Target, an ABM domain-containing protein from Actinomycetes: MNSPQNPQNKAATTATAEASIQTEIIVAGRVFVPAEDVETFIAEAQSTYPIAAANPGNVLISFCVDDAATGTVTVLEQWTSQEALDRHLATPEVTALFTKWGPHMRNEVRKFDALNERDPRA

Starting binder, a nanobody (VHH) numbered sequentially along its chain: EVQLVESGGGLVQPGRSLTLSCAASGFGSRIIIMGWYRQAPGKQRELVAAIHSGNIIYADSVKGRFTISRDNAKNSIYLQMNSLRPEDTALYYCAALENFWNSPFYWGQGTQVTVSS

Co-folded model of the target and the binder:
């Protein structure tokens, strides 16, 4: 097993090829729930992690309490394609999360097309 | 402009049935979730039933008694409520979500269901 293919050259070439085939998706921002509910909300949101892990298009999913006093939760997700994100959103587990919590949350999350992935120090 | 109009509520005796209807207008092609929520006096609004791309979720308290369905030709959803109990008494709201993260919930005005002797 050869570990050292040049990852920076490979990553730049791979990102270009992936951009020409499918556009990656970043989902990022914050949601706000009542402070008394934030522990329950975060536990239920994080229970979708195994569902995301089973989706081969999931690169990253993270829900973290940013400020418990204001019920603020940071959302960060990365998907290899819109199609992969759509499959995730269509699962019963994600549907259940949003149908339960949607009436109780304020949502400042956005979706972005991701292009030109590269080392942040470049 | 998105509008949701509920109908079918009323006063019924325990054990009887009602069907709620929700007529939707002004929706684009991007409705992700449609469903029914209810609110009893002094309580928070809670999920009753919702449908998304063939996935159906019911509250535990209504499983086996209530059935949600959708008629795409009429742009409507329905809630068949069988074996009604006094604890089902509430204002029932139709709701729709066009996008999970960037969309508000759209709400109807509600239709009252009262179950009493």
């Amino acid at each position: 097993m050869n570990s050292p293919q040049n990852p920076q050259n490979k990553a730049a070439t791979t990102a270009t090829a992936e951009a020409s085939i499918q556009t990656e998706i970043i989902v990022a921002g914050r949601v706000f729930v009542p402070a008394e509910d934030v522990e329950t909300f975060i536990a239920e949101a994080q229970s979708t992690y195994p569902i995301a892990a089973a989706n081969p298009g999931n690169v990253l999913i993270s829900f973290c309490v940013d400020d418990a006093a204001t019920g603020t939760v940071t959302v960060l997700e990365q998907w290899t394609s819109q199609e992969a994100l759509d499959r995730h959103l269509a699962t019963p587990e994600v549907t259940a999360l949003f149908t339960k919590w949607g009436p109780h949350m304020r949502n400042e999350v956005r979706k972005f097309d991701a292009l030109n992935e590269r080392d942040p120090r470049a | 402009e998105v509008q949701l109009v509920e109908s079918g509520g009323g006063l019924v005796q325990p054990g009887r049935s009602l069907t709620l209807s929700c007529a939707a207008s002004g929706f684009g092609s991007r409705i992700i979730i449609m469903g029914w929520y209810r609110q009893a006096p002094g309580k928070q609004r809670e999920l009753v039933a919702a449908i998304h791309s063939g996935n159906i979720i019911y509250a535990d308290s209504v499983k086996g008694r209530f059935t949600i369905s959708r008629d795409n030709a009429k742009n409507s959803i329905y809630l068949q409520m069988n074996s009604l109990r006094p604890e089902d008494t509430a204002l029932y709201y139709c709701a729709a979500l066009e996008n999970f993260w960037n969309s508000p919930f759209y709400w109807g005005q509600g239709t009252q269901v009262t179950v009493s002797s």

Every structure and every shift in binding described here comes from computation, and none has been checked by experiment.

## Step 1: Positions 33 and 101

How does the binder fare with I33L in CDR1 and W101I in CDR3?

Prediction: The pair is predicted to be tolerated, with no clear gain, so the starting design remains the parent. L33 only grazes target T99, against which isoleucine packs. I101 loses target F98 and N107 but keeps V109 and adds R110, which may compensate for the missing ring.

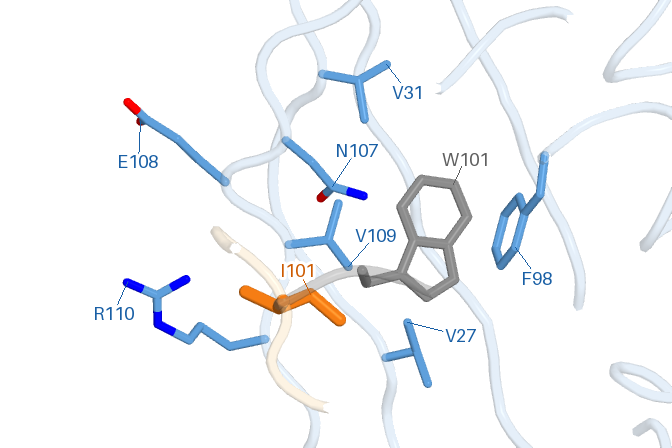
W101I beside target F98, N107, V109 and R110, with the old side chain gray, the new one orange and the target blue. Dashes in these pictures mark polar contacts in a single prediction; the discussion ignores those that don't recur across predictions.

## Step 2: Positions 100 and 101

What follows from F100N and W101V, neighbors in CDR3?

Prediction: Predicted affinity falls sharply, and the parent stays. Its two aromatic rings cover target L89, F98, N107 and V109, whereas the variant cannot be placed reliably. Losing so much nonpolar surface at once is a plausible cause.

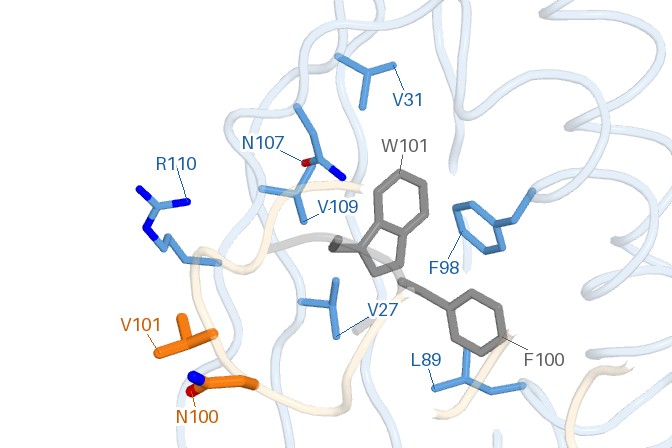
F100N and W101V overlaid on the parent's pose, near target L89, F98 and V109.

## Step 3: Positions 33 and 102

What is the effect of I33V in CDR1 with N102S in CDR3?

Prediction: Predicted binding is about the same, and neither change is kept. V33 scarcely reaches target T99. S102 gives up the hydrogen bond and packing with target R110 and merely brushes N107. Elsewhere, binder R45 gains a backbone hydrogen bond to target H104, possibly offsetting these losses.

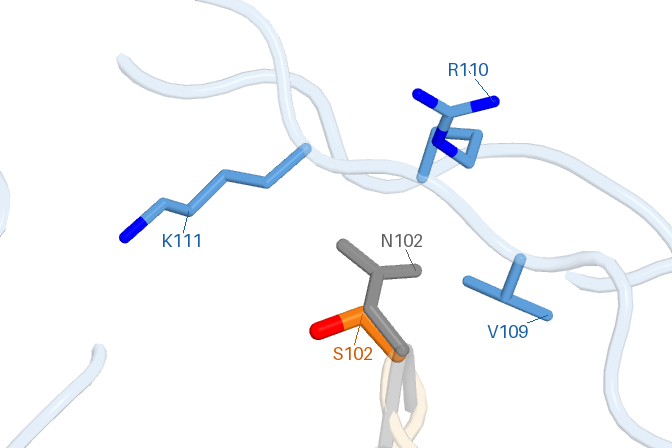
N102S beside target V109, R110 and K111.

## Step 4: Positions 52 and 57

How do H52L and I57V, both in CDR2, affect the design?

Prediction: Together they are predicted to be severely damaging and are dropped. In the parent, H52 hydrogen-bonds to target T95 and I57 rests on target A96. The variant has no dependable binding geometry. Leucine's side chain cannot form that hydrogen bond, which may contribute, though the two changes are not separated.

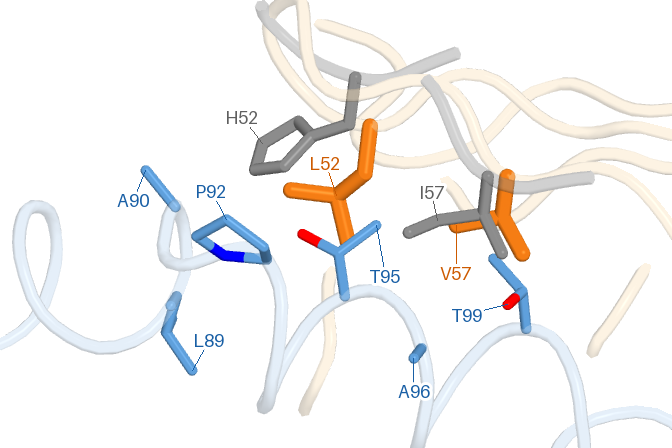
H52L and I57V near target P92, T95 and A96.

## Step 5: Positions 101 and 105

What happens when CDR3 takes W101A and F105H?

Prediction: Predicted binding is much weaker, so the parent stands. Its W101 lies against target F98, N107 and V109, and its F105 against target G102 and P103. The variant's placement is uncertain, but removing one ring and making the other more polar probably weakens both patches.

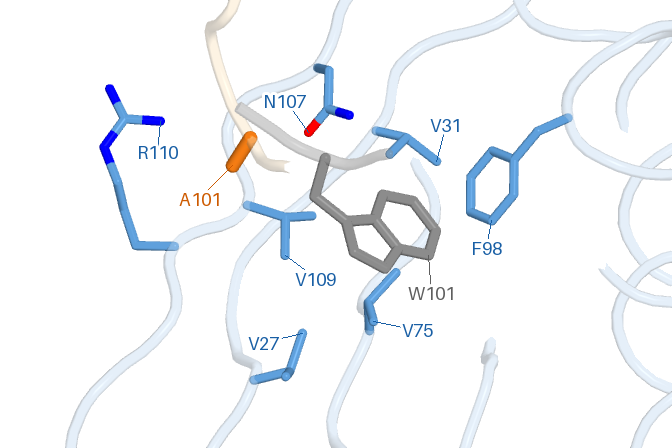
W101A overlaid on the parent's pose, near target F98, N107 and V109.

## Step 6: Positions 33 and 100

Where do I33W in CDR1 and F100V in CDR3 leave the binder?

Prediction: Predicted affinity falls steeply, and the pair is discarded. No trustworthy model of the complex emerges. Tryptophan may be too bulky where I33 meets target T99, and valine may be too short to replace F100 against target L89 and F98.

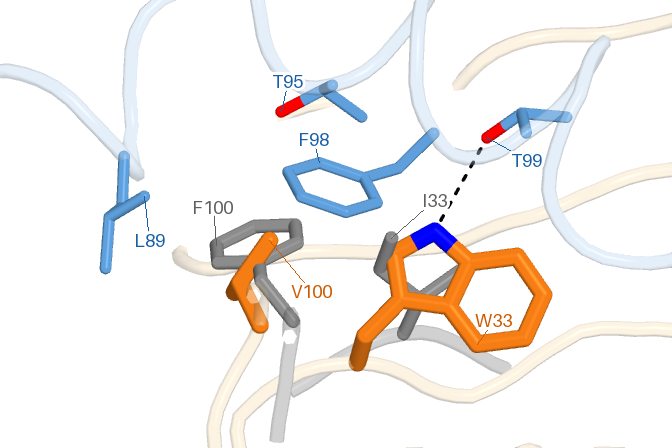
I33W and F100V with target L89, T95, F98 and T99.

## Step 7: Positions 55 and 102

What comes of N55Q in CDR2 and N102F in CDR3?

Prediction: Predicted affinity holds roughly level, leaving the parent in place. Q55 preserves the hydrogen bond to the target A90 backbone and the contact with P92. F102 trades a hydrogen bond to target R110 for broader packing across V27, V109, R110 and K111, while binder F105 loses target P103. The gains and losses appear to cancel.

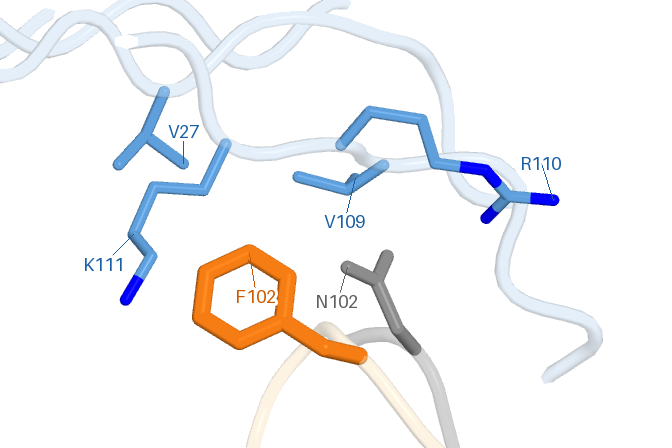
N102F with target V27, V109, R110 and K111.

## Step 8: Positions 50 and 100

How does the design respond to A50Q in CDR2 and F100V in CDR3?

Prediction: The combination is predicted to be highly damaging and is not kept. The parent's small A50 sits against target T99, where glutamine may not fit, and valine removes the ring that meets target L89 and F98. Without a reliable pose for the variant, both explanations are tentative.

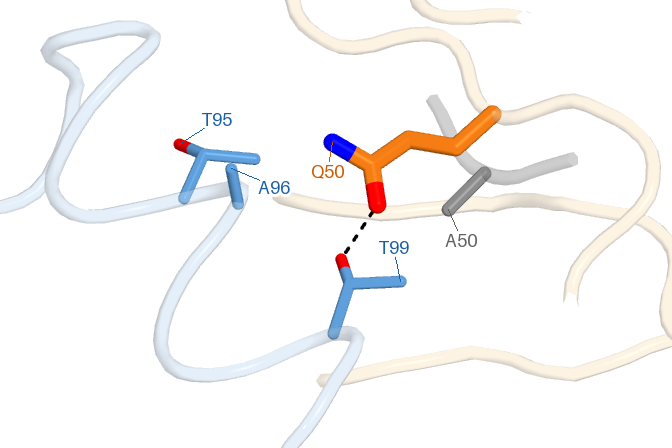
A50Q near target T95, A96 and T99.

## Step 9: Positions 52 and 55

What happens when CDR2 takes H52N and N55V?

Prediction: Predicted affinity rises sharply, and this variant becomes the parent. N52 keeps histidine's hydrogen bond and packing with target T95 and adds a hydrogen bond to the target L89 backbone. V55 loses the bond to the target A90 backbone but packs against T95 as well as P92.

Binder Y37 stops packing against target T99. A compact amide with two partners, beside a nonpolar side chain resting on the helix, seems to outweigh the losses, though the credit belongs to the pair.

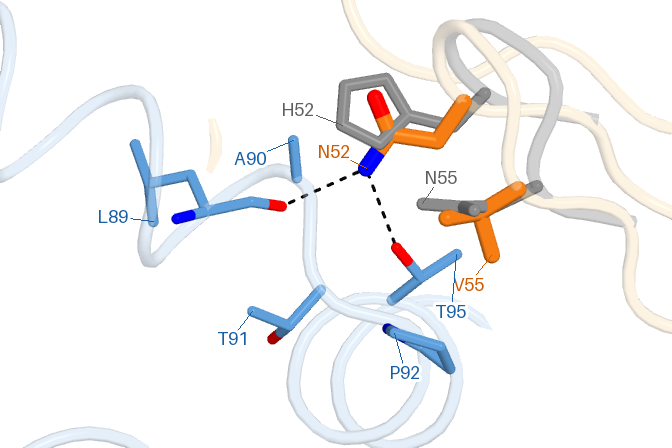
H52N and N55V with target L89, A90, P92 and T95.

## Step 10: Positions 100 and 103

What is the effect of F100L and S103N in CDR3?

Prediction: Predicted binding is weaker, and both changes are set aside. Unlike phenylalanine, L100 makes no lasting contact with the target, and binder position 103 makes none before or after. The lost ring packing is the likelier cause, although S103N could alter the loop's shape.

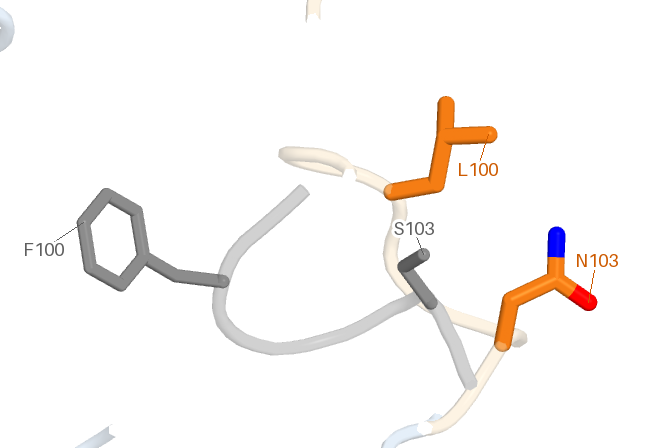
F100L and S103N, with the parent overlaid on the variant's pose.

## Step 11: Positions 28 and 53

How does the binder fare with G28I in CDR1 and S53G in CDR2?

Prediction: The pair is predicted to be advantageous and is carried forward. Neither position touches the target consistently in either design, and binder N102 loses its packing against target R110. The contacts do not explain the gain; altered loop flexibility is one possibility.

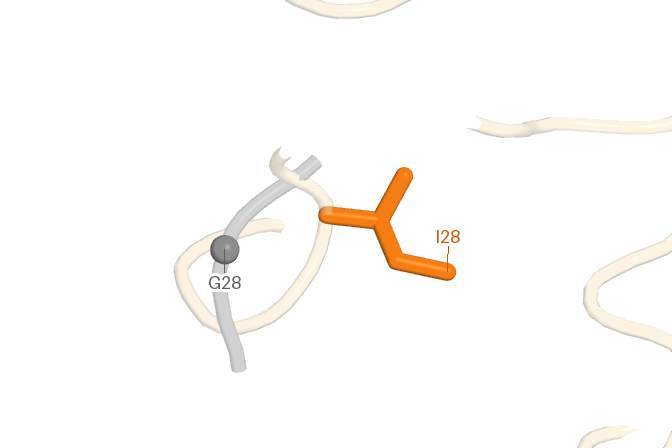
G28I, with the parent overlaid on the variant's pose.

## Step 12: Positions 100 and 105

What follows from F100K and F105H in CDR3?

Prediction: Predicted affinity falls a long way, so the parent is retained. Its F100 contacts target L89, and its F105 covers target G102 and P103. The variant finds no convincing pose. A positive charge at binder position 100, a more polar ring at 105, or both may be responsible.

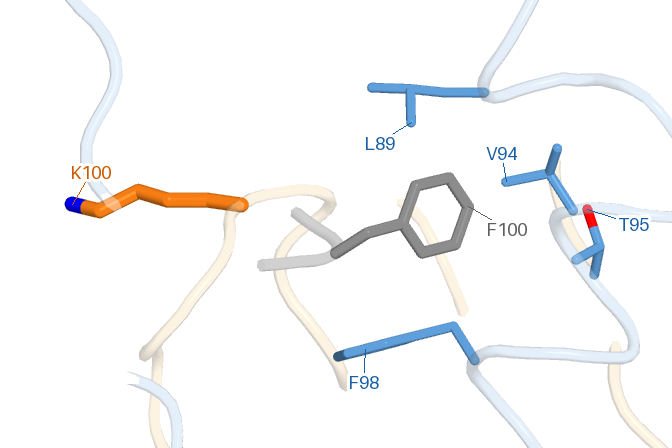
F100K overlaid on the parent's pose, near target L89, V94, T95 and F98.

## Step 13: Positions 97 and 100

How do L97E and F100N in CDR3 affect the design?

Prediction: They are predicted to be damaging and are not adopted. Binder L97 has no persistent target contact, and E97 only skims target F98 and T99. N100 barely reaches target L89, where phenylalanine packs. The variant appears to lose packing while adding a charge that has no partner.

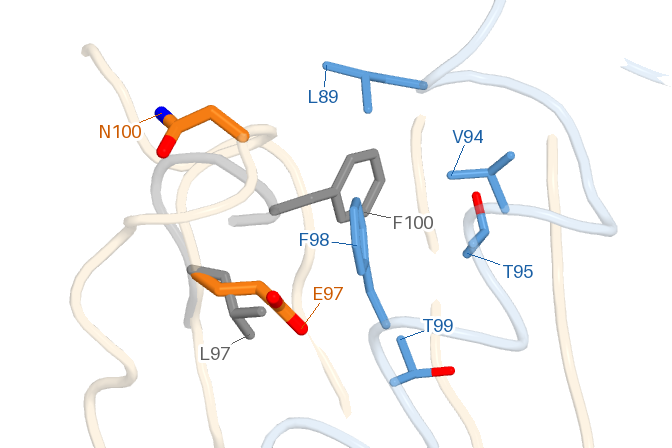
L97E and F100N near target L89, F98 and T99.

## Step 14: Positions 100 and 102

What comes of F100W and N102W in CDR3?

Prediction: Predicted binding is essentially unchanged, and the parent stays. W100 extends from target L89 to V94 and T95, and W102 replaces asparagine's glancing contacts with packing against target V109. However, binder W101 loses two contacts it has in the current parent: packing with target V75 and a hydrogen bond to E77. The larger rings may gain at their neighbor's expense.

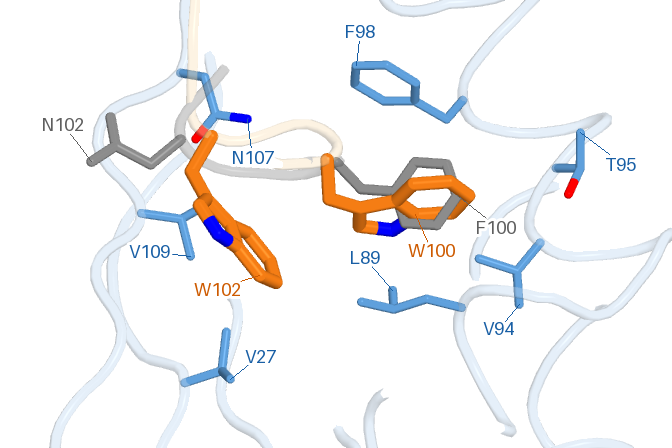
F100W and N102W with target L89, V94, T95 and V109.

## Step 15: Positions 99 and 102

Where do N99Y and N102R in CDR3 leave the binder?

Prediction: Predicted affinity falls, and the changes are dropped. Y99 packs against target L89 and F98, where asparagine only grazes F98, while R102 just brushes target N107 and E108 without forming a salt bridge. Binder W101 loses target F63, V75 and its hydrogen bond to E77, which probably costs more than the tyrosine adds.

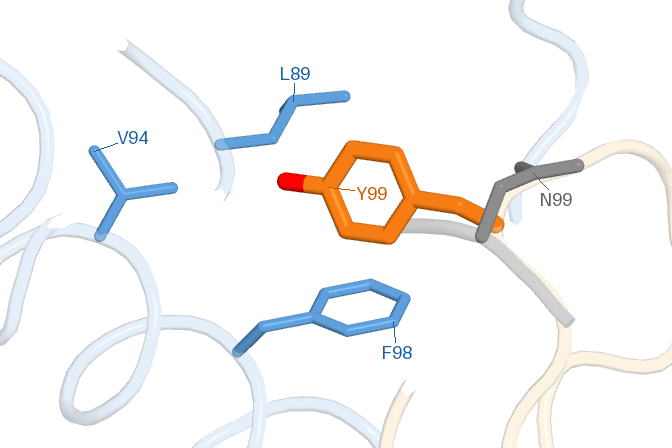
N99Y beside target L89, V94 and F98.

## Step 16: Positions 50 and 52

How does the design respond to A50Q and N52Q in CDR2?

Prediction: Predicted binding is far weaker, so the parent stands. Its A50 meets target T99, and its N52 bridges target T95 and the L89 backbone. The variant cannot be positioned with confidence. Glutamine keeps asparagine's amide but may be too long for that bridge, and it may also crowd binder position 50.

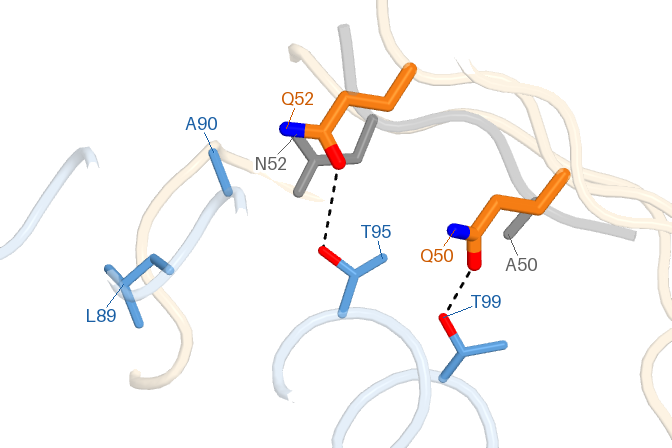
A50Q and N52Q near target L89, A90, T95 and T99.

## Step 17: Positions 101 and 102

What happens when CDR3 takes W101Y and N102Y?

Prediction: The pair is predicted to be tolerated, without enough difference to replace the parent. Y101 keeps target V109 and the hydrogen bond to E77, exchanging tryptophan's other contacts, including V31, F63 and V75, for V27 and L89. Y102 packs against target R110 and K111, where asparagine makes little contact. Tyrosine's ring and hydroxyl seem to reproduce part of tryptophan's role.

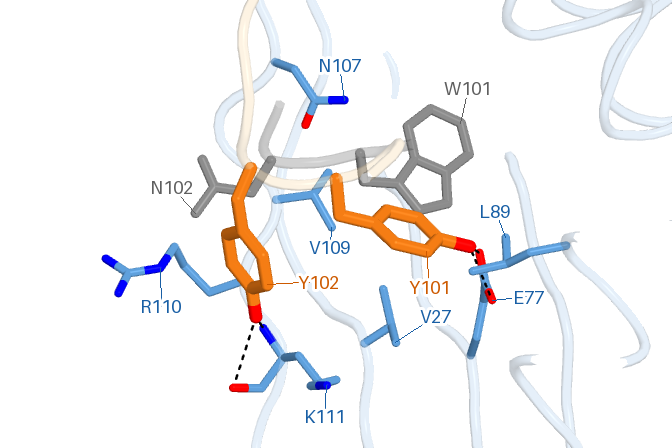
W101Y and N102Y with target V27, E77, L89, V109, R110 and K111.

## Step 18: Positions 57 and 100

What is the effect of I57V in CDR2 with F100E in CDR3?

Prediction: Predicted binding is stronger, and the variant becomes the parent. V57 loses target P92 but keeps T95 and A96. E100 still packs against target L89 and forms a salt bridge with K111, despite the like charge of target D86 nearby.

Binder I33, W101 and N102 also gain packing with target T99, F41 and N107, respectively. The salt bridge is a plausible source of the improvement, but neither change is tested alone.

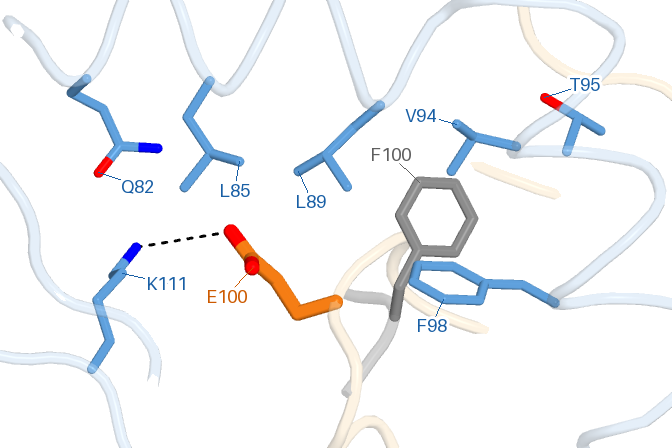
F100E with target Q82, L85, L89 and K111.

## Step 19: Positions 101 and 105

What follows from W101M and F105P in CDR3?

Prediction: Predicted affinity falls, and the parent is kept. M101 retains target F98 and V109 and makes a backbone hydrogen bond to N107, but loses V31, F41, F63, V75, M105 and the bond to E77. P105 only grazes target G102 and misses P103, while binder N102 stops packing against target N107. Neither replacement seems to fill the space its aromatic predecessor occupies.

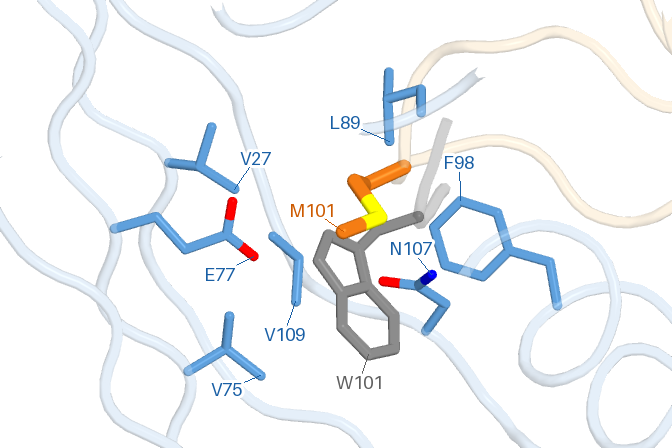
W101M with target V75, E77, F98, N107 and V109.

## The resulting design

The best design comes from step 18 and carries G28I, H52N, S53G, N55V, I57V and F100E. Its predicted binding is much stronger than that of the starting design, and its interface is modelled with confidence.

Final sequence: EVQLVESGGGLVQPGRSLTLSCAASGFISRIIIMGWYRQAPGKQRELVAAINGGVIVYADSVKGRFTISRDNAKNSIYLQMNSLRPEDTALYYCAALENEWNSPFYWGQGTQVTVSS

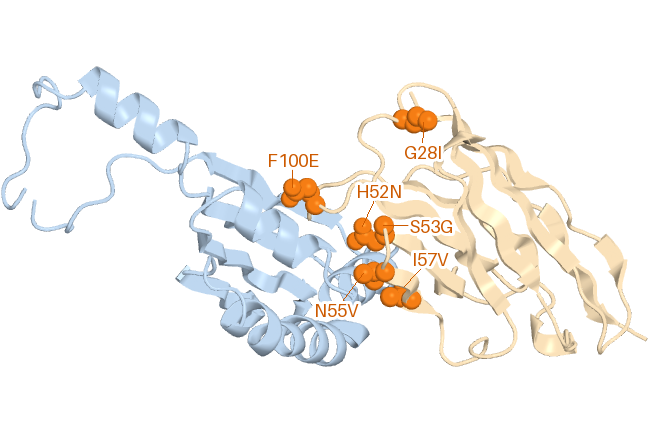
The whole final complex, with the target pale blue, the binder pale orange and the changed side chains as orange spheres.

## What this target wants from a binder

In CDR3, the predictions favor a large aromatic side chain with a hydrogen-bond donor at position 101. Tryptophan packs among target V31, F41, F63, V75, F98, M105 and V109 and bonds to E77; tyrosine and, in the starting design, isoleucine are tolerated in the pairs tried. At binder position 100, glutamate combines packing against target L89 with a salt bridge to K111, and aromatic rings also serve. Binder F105 covers target G102 and P103, while binder position 102 accepts both small and aromatic residues.

In CDR2, the predictions favor compact side chains: asparagine at 52 to bond with target T95 and the L89 backbone, and valines at 55 and 57 against target P92, T95 and A96. Binder I33, Y37, L47 and A50 surround target T99, with Y37 bonding to its backbone. Framework residues Q44, R45 and W107 extend the interface over target P103 and H104.

The predictions disfavor variants with glutamine at binder position 50, leucine or glutamine at 52, asparagine, valine, leucine or lysine at 100, alanine, valine or methionine at 101, and histidine or proline at 105. Each comes paired with another change, so individual blame is uncertain. Added bulk near W101 brings no predicted benefit when it costs that residue its own contacts.